# A minibinder for nucleoside 2-deoxyribosyltransferase

The target is nucleoside 2-deoxyribosyltransferase from Halobacteriales.

Target sequence: MTRVFIAGPIDFRDLSELVEYRLSFKHQLEDADFTPVDQYSGALEKFSDVTEDGTVLEDILNNLGSLPDEPYVHAVGHAIGETSIEEILSNPDRVPELAPGSVIADIVERDLELLQSCDALLAYFPSPSCGTTVELLHAVDHDIRALVVSDSPPMFVQHYADECYETLQPAVAELEQRFQ

Starting binder: NDFDGLKFSTRAFINFIQIFFSLLDKYLDSDGEEKEFVLNKMRVLKHTFIRKHGVSHEELKKSVLEFVKKLAQ

Backbone model:
Amino acid sequence: MTRVFIAGPIDFRDLSELVEYRLSFKHQLEDADFTPVDQYSGALEKFSDVTEDGTVLEDILNNLGSLPDEPYVHAVGHAIGETSIEEILSNPDRVPELAPGSVIADIVERDLELLQSCDALLAYFPSPSCGTTVELLHAVDHDIRALVVSDSPPMFVQHYADECYETLQPAVAELEQRFQ
Amino acid sequence: NDFDGLKFSTRAFINFIQIFFSLLDKYLDSDGEEKEFVLNKMRVLKHTFIRKHGVSHEELKKSVLEFVKKLAQ
Repeated sequence: MTRVFIAGPIDFRDLSELVEYRLSFKHQLEDADFTPVDQYSGALEKFSDVTEDGTVLEDILNNLGSLPDEPYVHAVGHAIGETSIEEILSNPDRVPELAPGSVIADIVERDLELLQSCDALLAYFPSPSCGTTVELLHAVDHDIRALVVSDSPPMFVQHYADECYETLQPAVAELEQRFQ
Repeated sequence: NDFDGLKFSTRAFINFIQIFFSLLDKYLDSDGEEKEFVLNKMRVLKHTFIRKHGVSHEELKKSVLEFVKKLAQ
């Protein structure tokens, strides 16, 4: 089944804005018999294979609460450099300045690996986004069909994208024509 | 809006989620000592977030599960 990576901004004041466009993209791709993929999908796919009546994710989250007390968690955190993670979580607006390179690399490399596993990229571009631009260029460099949804695509995005569409439906229709 | 009344900012939560999912994938793909080491990193991440934002384990768990449930629809 054709896999389509959903790219787009994550930096919203209201979390519902993030969820709304990602669900819209996911559902239209699924209705067209595509497998939508993003940074959350890999874990969710792995969990669905484990239980029918519950989630492995909930069991993992419960296990995270099983540590006996604060001194143990602090000692482990100190031994593995937890201070940097603490600074990231305490200063969300300064993540690029405060994050250890290994944490940033893990996040970015995982997202690019998921993208490389896909046949196409479908990118939401309501406004300029550095992260979404990096994913677009990565897709182009790896011969992954890269479609952009934007009513005002930035100049460089319009240049590198295989096609730009003002709305989602025409972009999904091209994917159907190309891959179905 | 199921995300109303969160004790932490959207940006802080999304940053937590990005790190958490990166560790979670490593956890699921590893075994033995590596798996336990990654699990302990996830525990540290959770504890740090809880301490910083004054939320409980159950509040964070609920927020994570609701976020995932919303995206899985």

All structures and binding outcomes here are computed predictions, not measurements.

## Round 1: I14M

Problem: Is the I14M variant a poorer binder of the target than the starting design?

Solution: No, it is predicted to bind better and becomes the parent sequence, on which further changes are made. In the binder's helix 1, methionine lies against target I10, L15 and L18, just as isoleucine does. Its longer, flexible side chain may fit this hydrophobic patch more comfortably. Elsewhere, binder K70 gains contact with target V19.

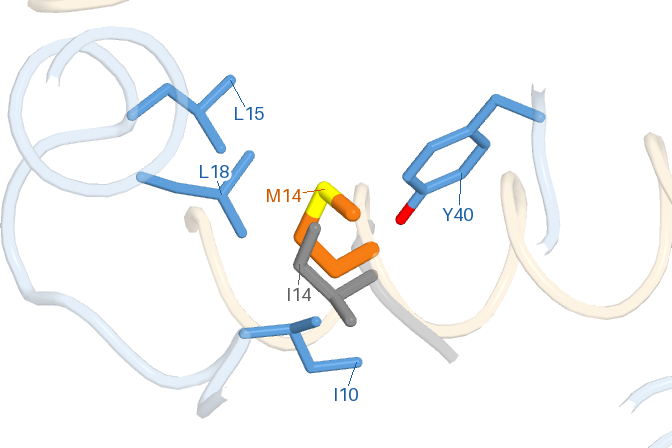
I14M with target I10, L15, L18 and Y40, showing the old side chain in gray, the new in orange and target residues in blue. Dashes in these pictures mark polar contacts in a single prediction; the discussion ignores those that don't recur across predictions.

## Round 2: F21T/T48E/A72V

Problem: Consider F21T/T48E/A72V. Does it raise, lower or preserve binding?

Solution: It lowers predicted binding, so the parent sequence stays. In helix 1, binder F21 rests against target Y40 and A43, whereas threonine only grazes the surface. In helix 2, T48E trades target I85, E86 and L89 for V95. In helix 3, A72V keeps a backbone hydrogen bond to target K26 and adds contact with E45. Lost aromatic packing is a plausible cause, though no change is tested alone.

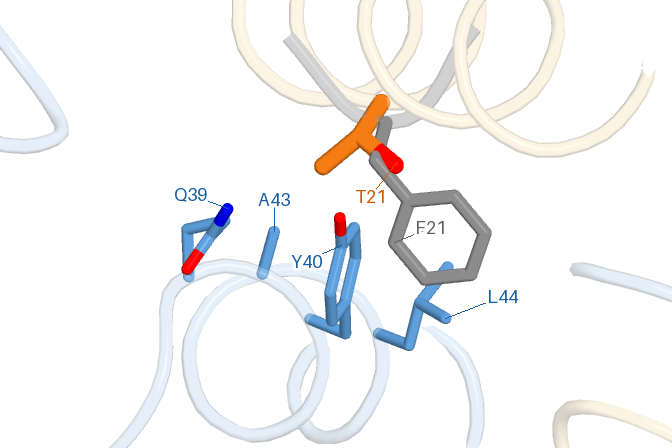
F21T with target Q39, Y40, A43 and L44.

## Round 3: K61Y

Problem: True or false: K61Y would boost the binder's affinity for the target.

Solution: False; predicted affinity goes down, and lysine stays. Binder K61, in helix 3, touches target L61, forms a salt bridge with E58 and hydrogen bonds to N62. Tyrosine keeps only the leucine contact, suggesting that the charged tip matters. Binder V64 also loses its hold on target L61.

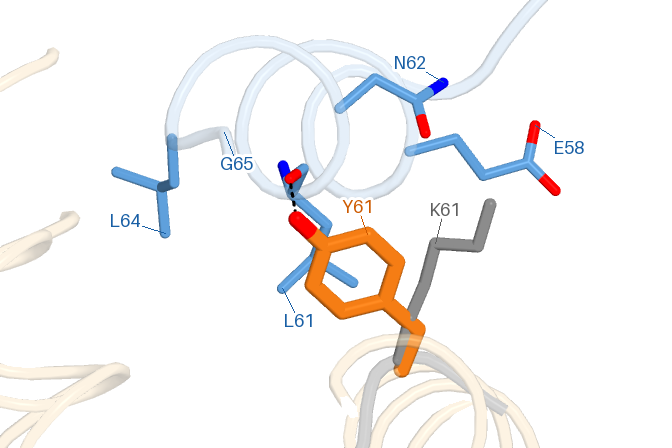
K61Y with target E58, L61 and N62.

## Round 4: S22P/D25E/L39Q

Problem: Is S22P/D25E/L39Q a poorer binder than the parent sequence?

Solution: No, it is modelled as roughly equivalent, and is not kept. In helix 1, proline settles against target I107 and R110, which serine only brushes, while D25E exchanges a salt bridge to target R110 for contact with G42. Binder position 39, in helix 2, skims target N63 and L64 with either side chain. Gains and losses may cancel.

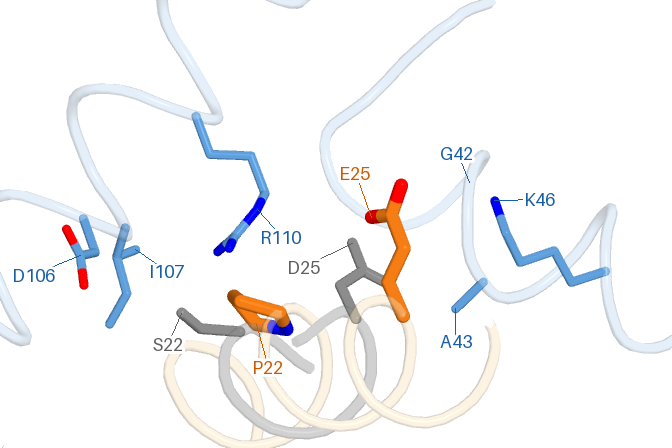
D25E and S22P with target G42, I107 and R110.

## Round 5: I17L

Problem: Consider I17L. Does it strengthen, weaken or preserve binding?

Solution: It roughly preserves computed binding, and the parent sequence stands. Binder I17, in helix 1, leans on target Y40, while leucine finds no lasting partner. That contact may be dispensable, or offset by adjustments such as a new hydrogen bond from binder T10 to the backbone of target F12.

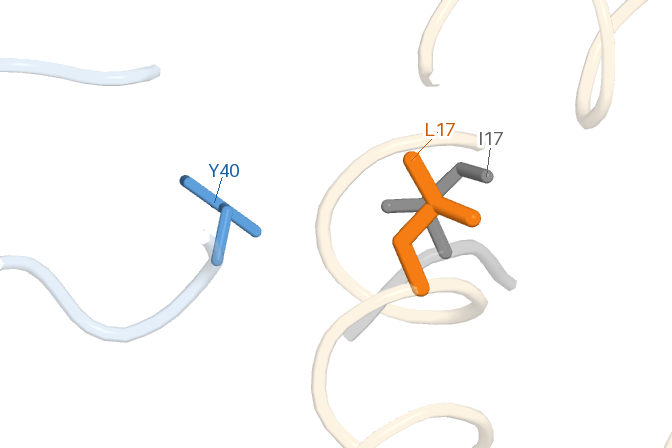
I17L with target Y40.

## Round 6: L45F

Problem: True or false: L45F would increase affinity for the target.

Solution: False; modelled affinity falls, so leucine remains. Binder L45, in helix 2, nestles against target I85 and L89, but phenylalanine holds no consistent contact. Binder N40 also loses target Y72 and V76. Although both side chains are hydrophobic, the larger, rigid ring may fit poorly and disturb how this helix sits.

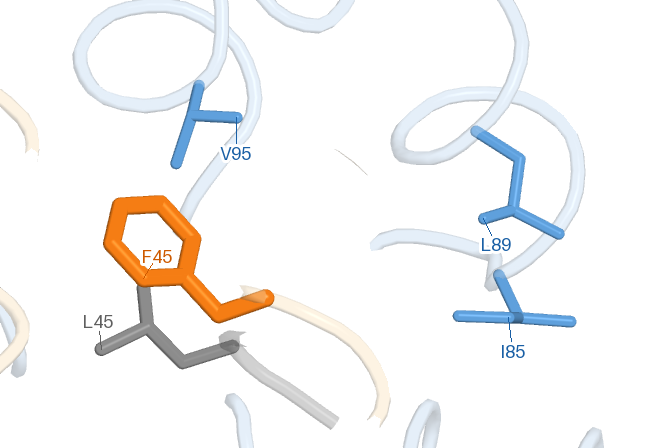
L45F with target I85, L89 and V95.

## Round 7: F13M

Problem: Does the F13M variant bind more poorly than the parent sequence?

Solution: Yes, it is predicted to bind far more poorly, and is discarded. Binder F13, in helix 1, presses against target L15, whereas methionine makes no stable contact. Binder Q18 also parts from target I10. The broad, rigid ring may brace this region in a way that a flexible chain cannot, even though methionine suits the next position.

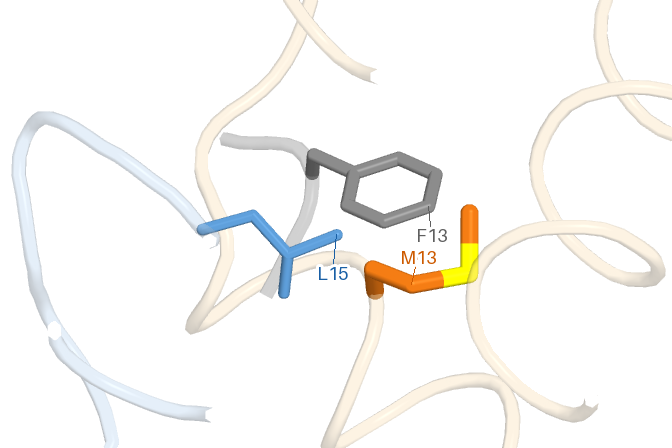
F13M with target L15.

## Round 8: R11K

Problem: Consider R11K. Does binding rise, fall or hold?

Solution: Predicted binding falls, and arginine is retained. Binder R11, in helix 1, lies against target P92; lysine loses that contact and only grazes target D11. Both are positively charged, so the difference probably reflects arginine's longer reach or its flat guanidinium group.

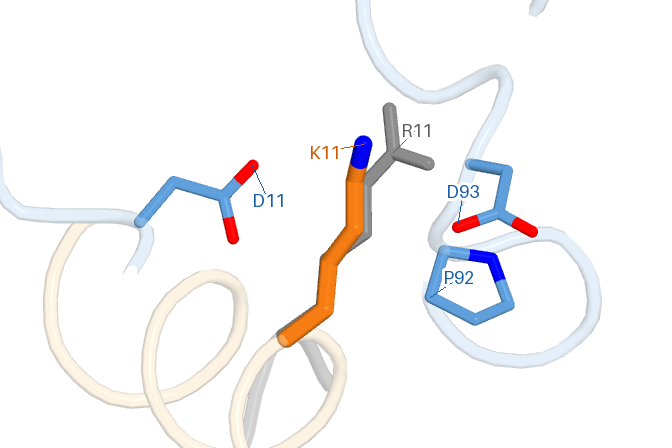
R11K with target D11, P92 and D93.

## Round 9: S22F/L39Q/A72R

Problem: True or false: S22F/L39Q/A72R would boost affinity.

Solution: True, predicted affinity goes up, and this becomes the parent sequence. Binder F22 covers target D106, I107 and R110, which serine scarcely reaches. A72R replaces a backbone hydrogen bond to target K26 with hydrogen bonds to the backbone of target L44 and F47, and adds packing against F47. Binder Q39, like leucine, only skims target N63 and L64. The longer side chains at 22 and 72 are plausible contributors, but this round cannot divide the credit.

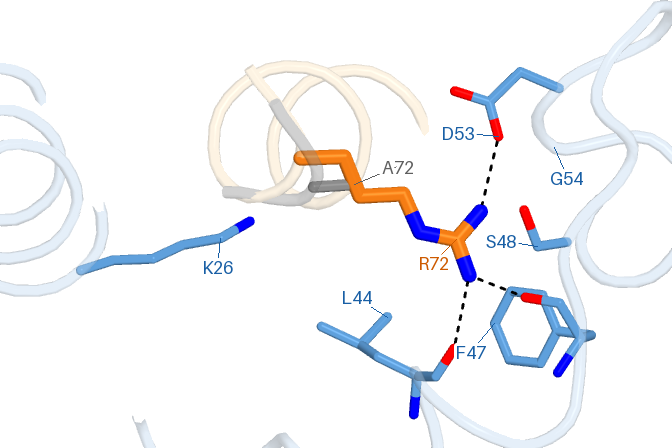
A72R with target K26, L44, F47 and S48.

## Round 10: F3V/F21I/T48Y

Problem: Is F3V/F21I/T48Y a weaker binder than the parent sequence?

Solution: Yes, it is computed to be weaker, and is set aside. F3V, in the binder's opening loop, loses target L15. F21I keeps target Y40 but loses L44. T48Y engages a previously idle position, touching target D93, R94 and P96 and hydrogen bonding to the D93 backbone. These additions apparently fail to make up for the lost phenylalanines, although the individual effects are unresolved.

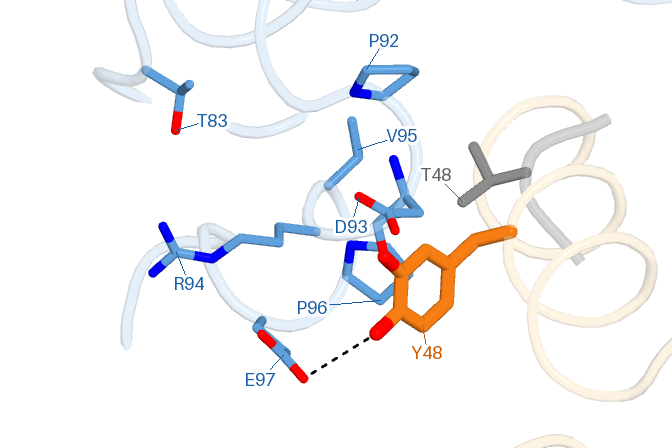
T48Y with target D93, R94 and P96.

## Round 11: R51E/R72A

Problem: Consider R51E/R72A. Does it raise, lower or preserve binding?

Solution: It lowers modelled binding, so both arginines stay. Returning binder position 72 to alanine restores the backbone bond to target K26 but gives up the bonds to target L44 and F47. The binder also shifts on the target. Position 51, in helix 2, has no regular partner in either form. This points toward the value of binder R72, though reversing the charge at 51 could also matter.

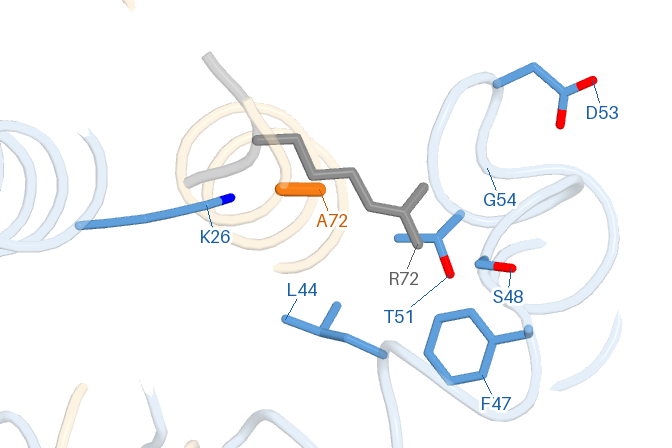
R72A with target K26, L44 and F47.

## Round 12: L24A/Y27F

Problem: True or false: L24A/Y27F would improve affinity for the target.

Solution: True, computed affinity rises, and both helix 1 changes enter the parent sequence. L24A keeps contact with target F47 while releasing A43 and I60. Y27F sheds a hydroxyl and remains against target I60. Meanwhile, binder F20 gains target I60, binder F21 gains target A43, and binder R11 forms a salt bridge with target D11. Alanine may make room for the neighboring rings, and phenylalanine may better suit its nonpolar partner; neither change is isolated.

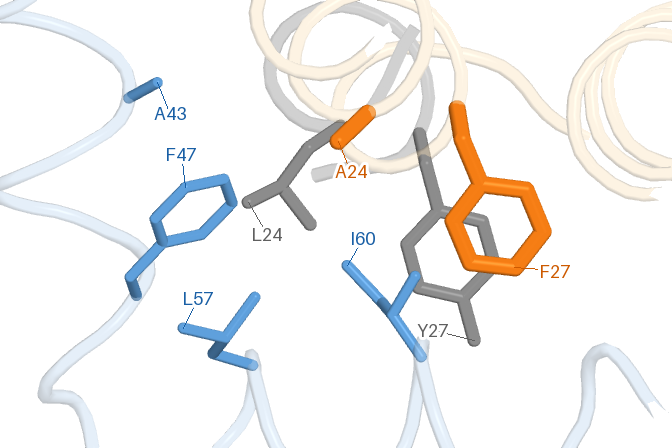
L24A and Y27F with target A43, F47, L57 and I60.

## Round 13: Q18D

Problem: Is the Q18D variant a poorer binder than the parent sequence?

Solution: No, it is predicted to be about equivalent, and glutamine stays. Binder Q18, in helix 1, touches target I10, while the shorter aspartate hydrogen bonds to target Y40. Binder M14 also gains target Y40, but binder F20 loses target L57 and I60. The exchange seems about even.

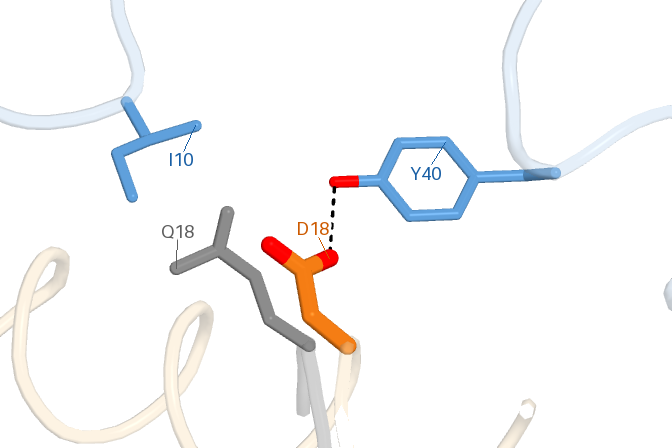
Q18D with target I10 and Y40.

## Round 14: R43E

Problem: Consider R43E. Does it strengthen, weaken or preserve binding?

Solution: It roughly preserves predicted binding and is not adopted. In helix 2, either side chain rests on target L64, while the hydrogen bond moves from the backbone of target N63 to that of G65. Neither forms a salt bridge with the target, which may explain why charge reversal is tolerated.

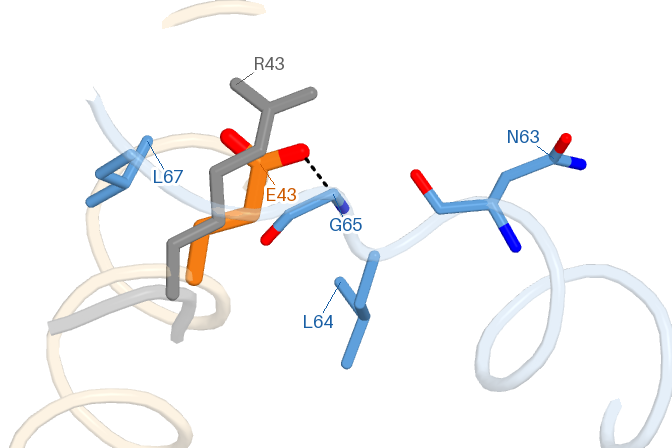
R43E with target N63, L64 and G65.

## Round 15: K61E/F67G/V68I

Problem: True or false: K61E/F67G/V68I would boost affinity.

Solution: False; predicted affinity drops sharply, and the parent sequence stands. In its helix 3, K61 engages target L61 and N62, F67 meets target L15 and L18, and V68 meets target L44, F47 and L57. The variant cannot be placed reliably, so its contacts offer no explanation. Glycine removes a ring and may destabilize the helix, glutamate may repel target E58, and isoleucine may crowd its site.

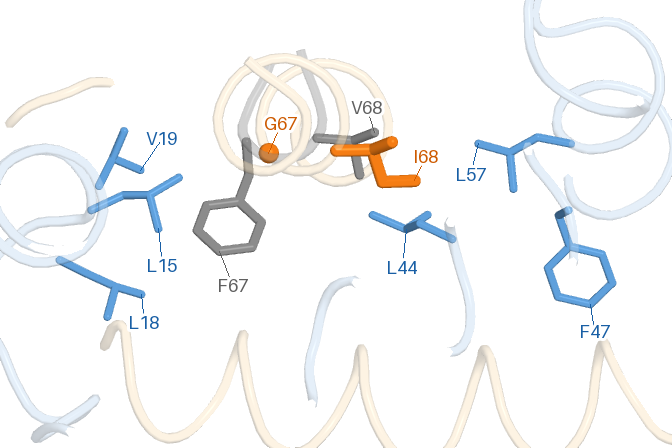
V68I and F67G with target L15, L18, L44, F47 and L57.

## Round 16: F13V/N40F/V44F

Problem: Does F13V/N40F/V44F bind more poorly than the parent sequence?

Solution: Yes, its modelled binding is poorer, and it is not kept. F13V loses contact with target L15. In helix 2, N40F trades target V76 for L67 and I80, while V44F replaces a glancing contact with target I85 by packing against L67. The loss at binder position 13 echoes F13M and may outweigh the added packing, though the new rings could carry their own cost.

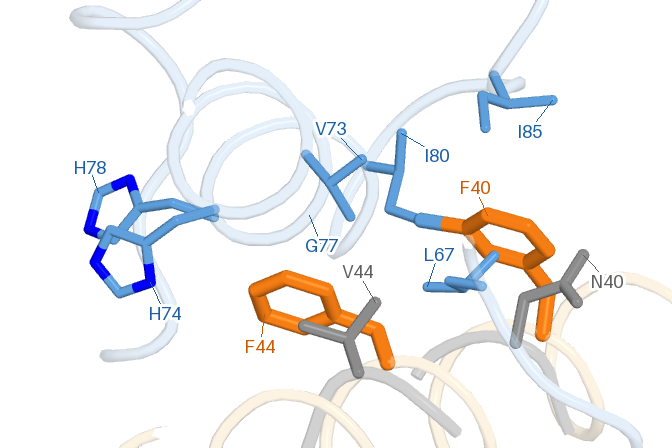
V44F and N40F with target L67, I80 and I85.

## What this target wants from a binder

The best design comes from round 12. It carries I14M/S22F/L24A/Y27F/L39Q/A72R and is predicted to bind far better than the start, with a confidently modelled interface.

Final binder: NDFDGLKFSTRAFMNFIQIFFFLADKFLDSDGEEKEFVQNKMRVLKHTFIRKHGVSHEELKKSVLEFVKKLRQ

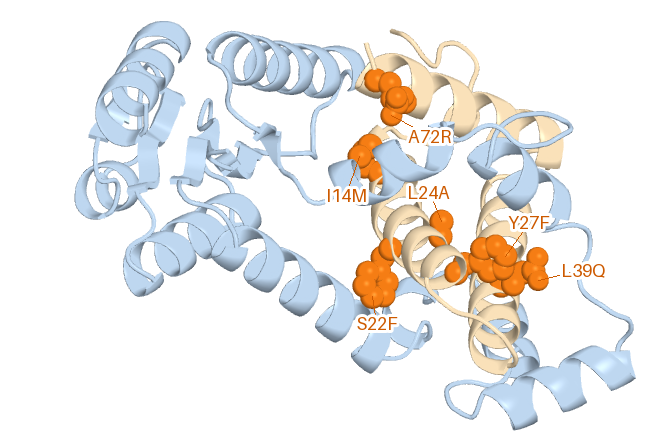
The final complex, with the target in pale blue, the binder in pale orange and side chains that differ from the start as orange spheres.

The predictions favor a broad hydrophobic face on binder helices 1 and 3. Phenylalanine at 13 and methionine at 14, each supported by a single change, meet target L15, alongside binder F3 and F67. Binder F20, F21, L28, L65 and V68 together cover target L44, F47, L57, I60 and L61. Binder F22, A24 and F27 also appear favorable, on evidence from combined changes.

Around this face, the predictions favor arginine at 11 near target D11, lysine at 61 beside target N62, and probably arginine at 72, which hydrogen bonds to target L44 and S48 in the final model. Binder positions 17, 18 and 43 tolerate the alternatives tried.

They disfavor replacing binder F13 with methionine or enlarging L45 to phenylalanine. Every combination that removes a ring at 3, 13, 21 or 67 also lowers predicted binding, even when new contacts appear elsewhere.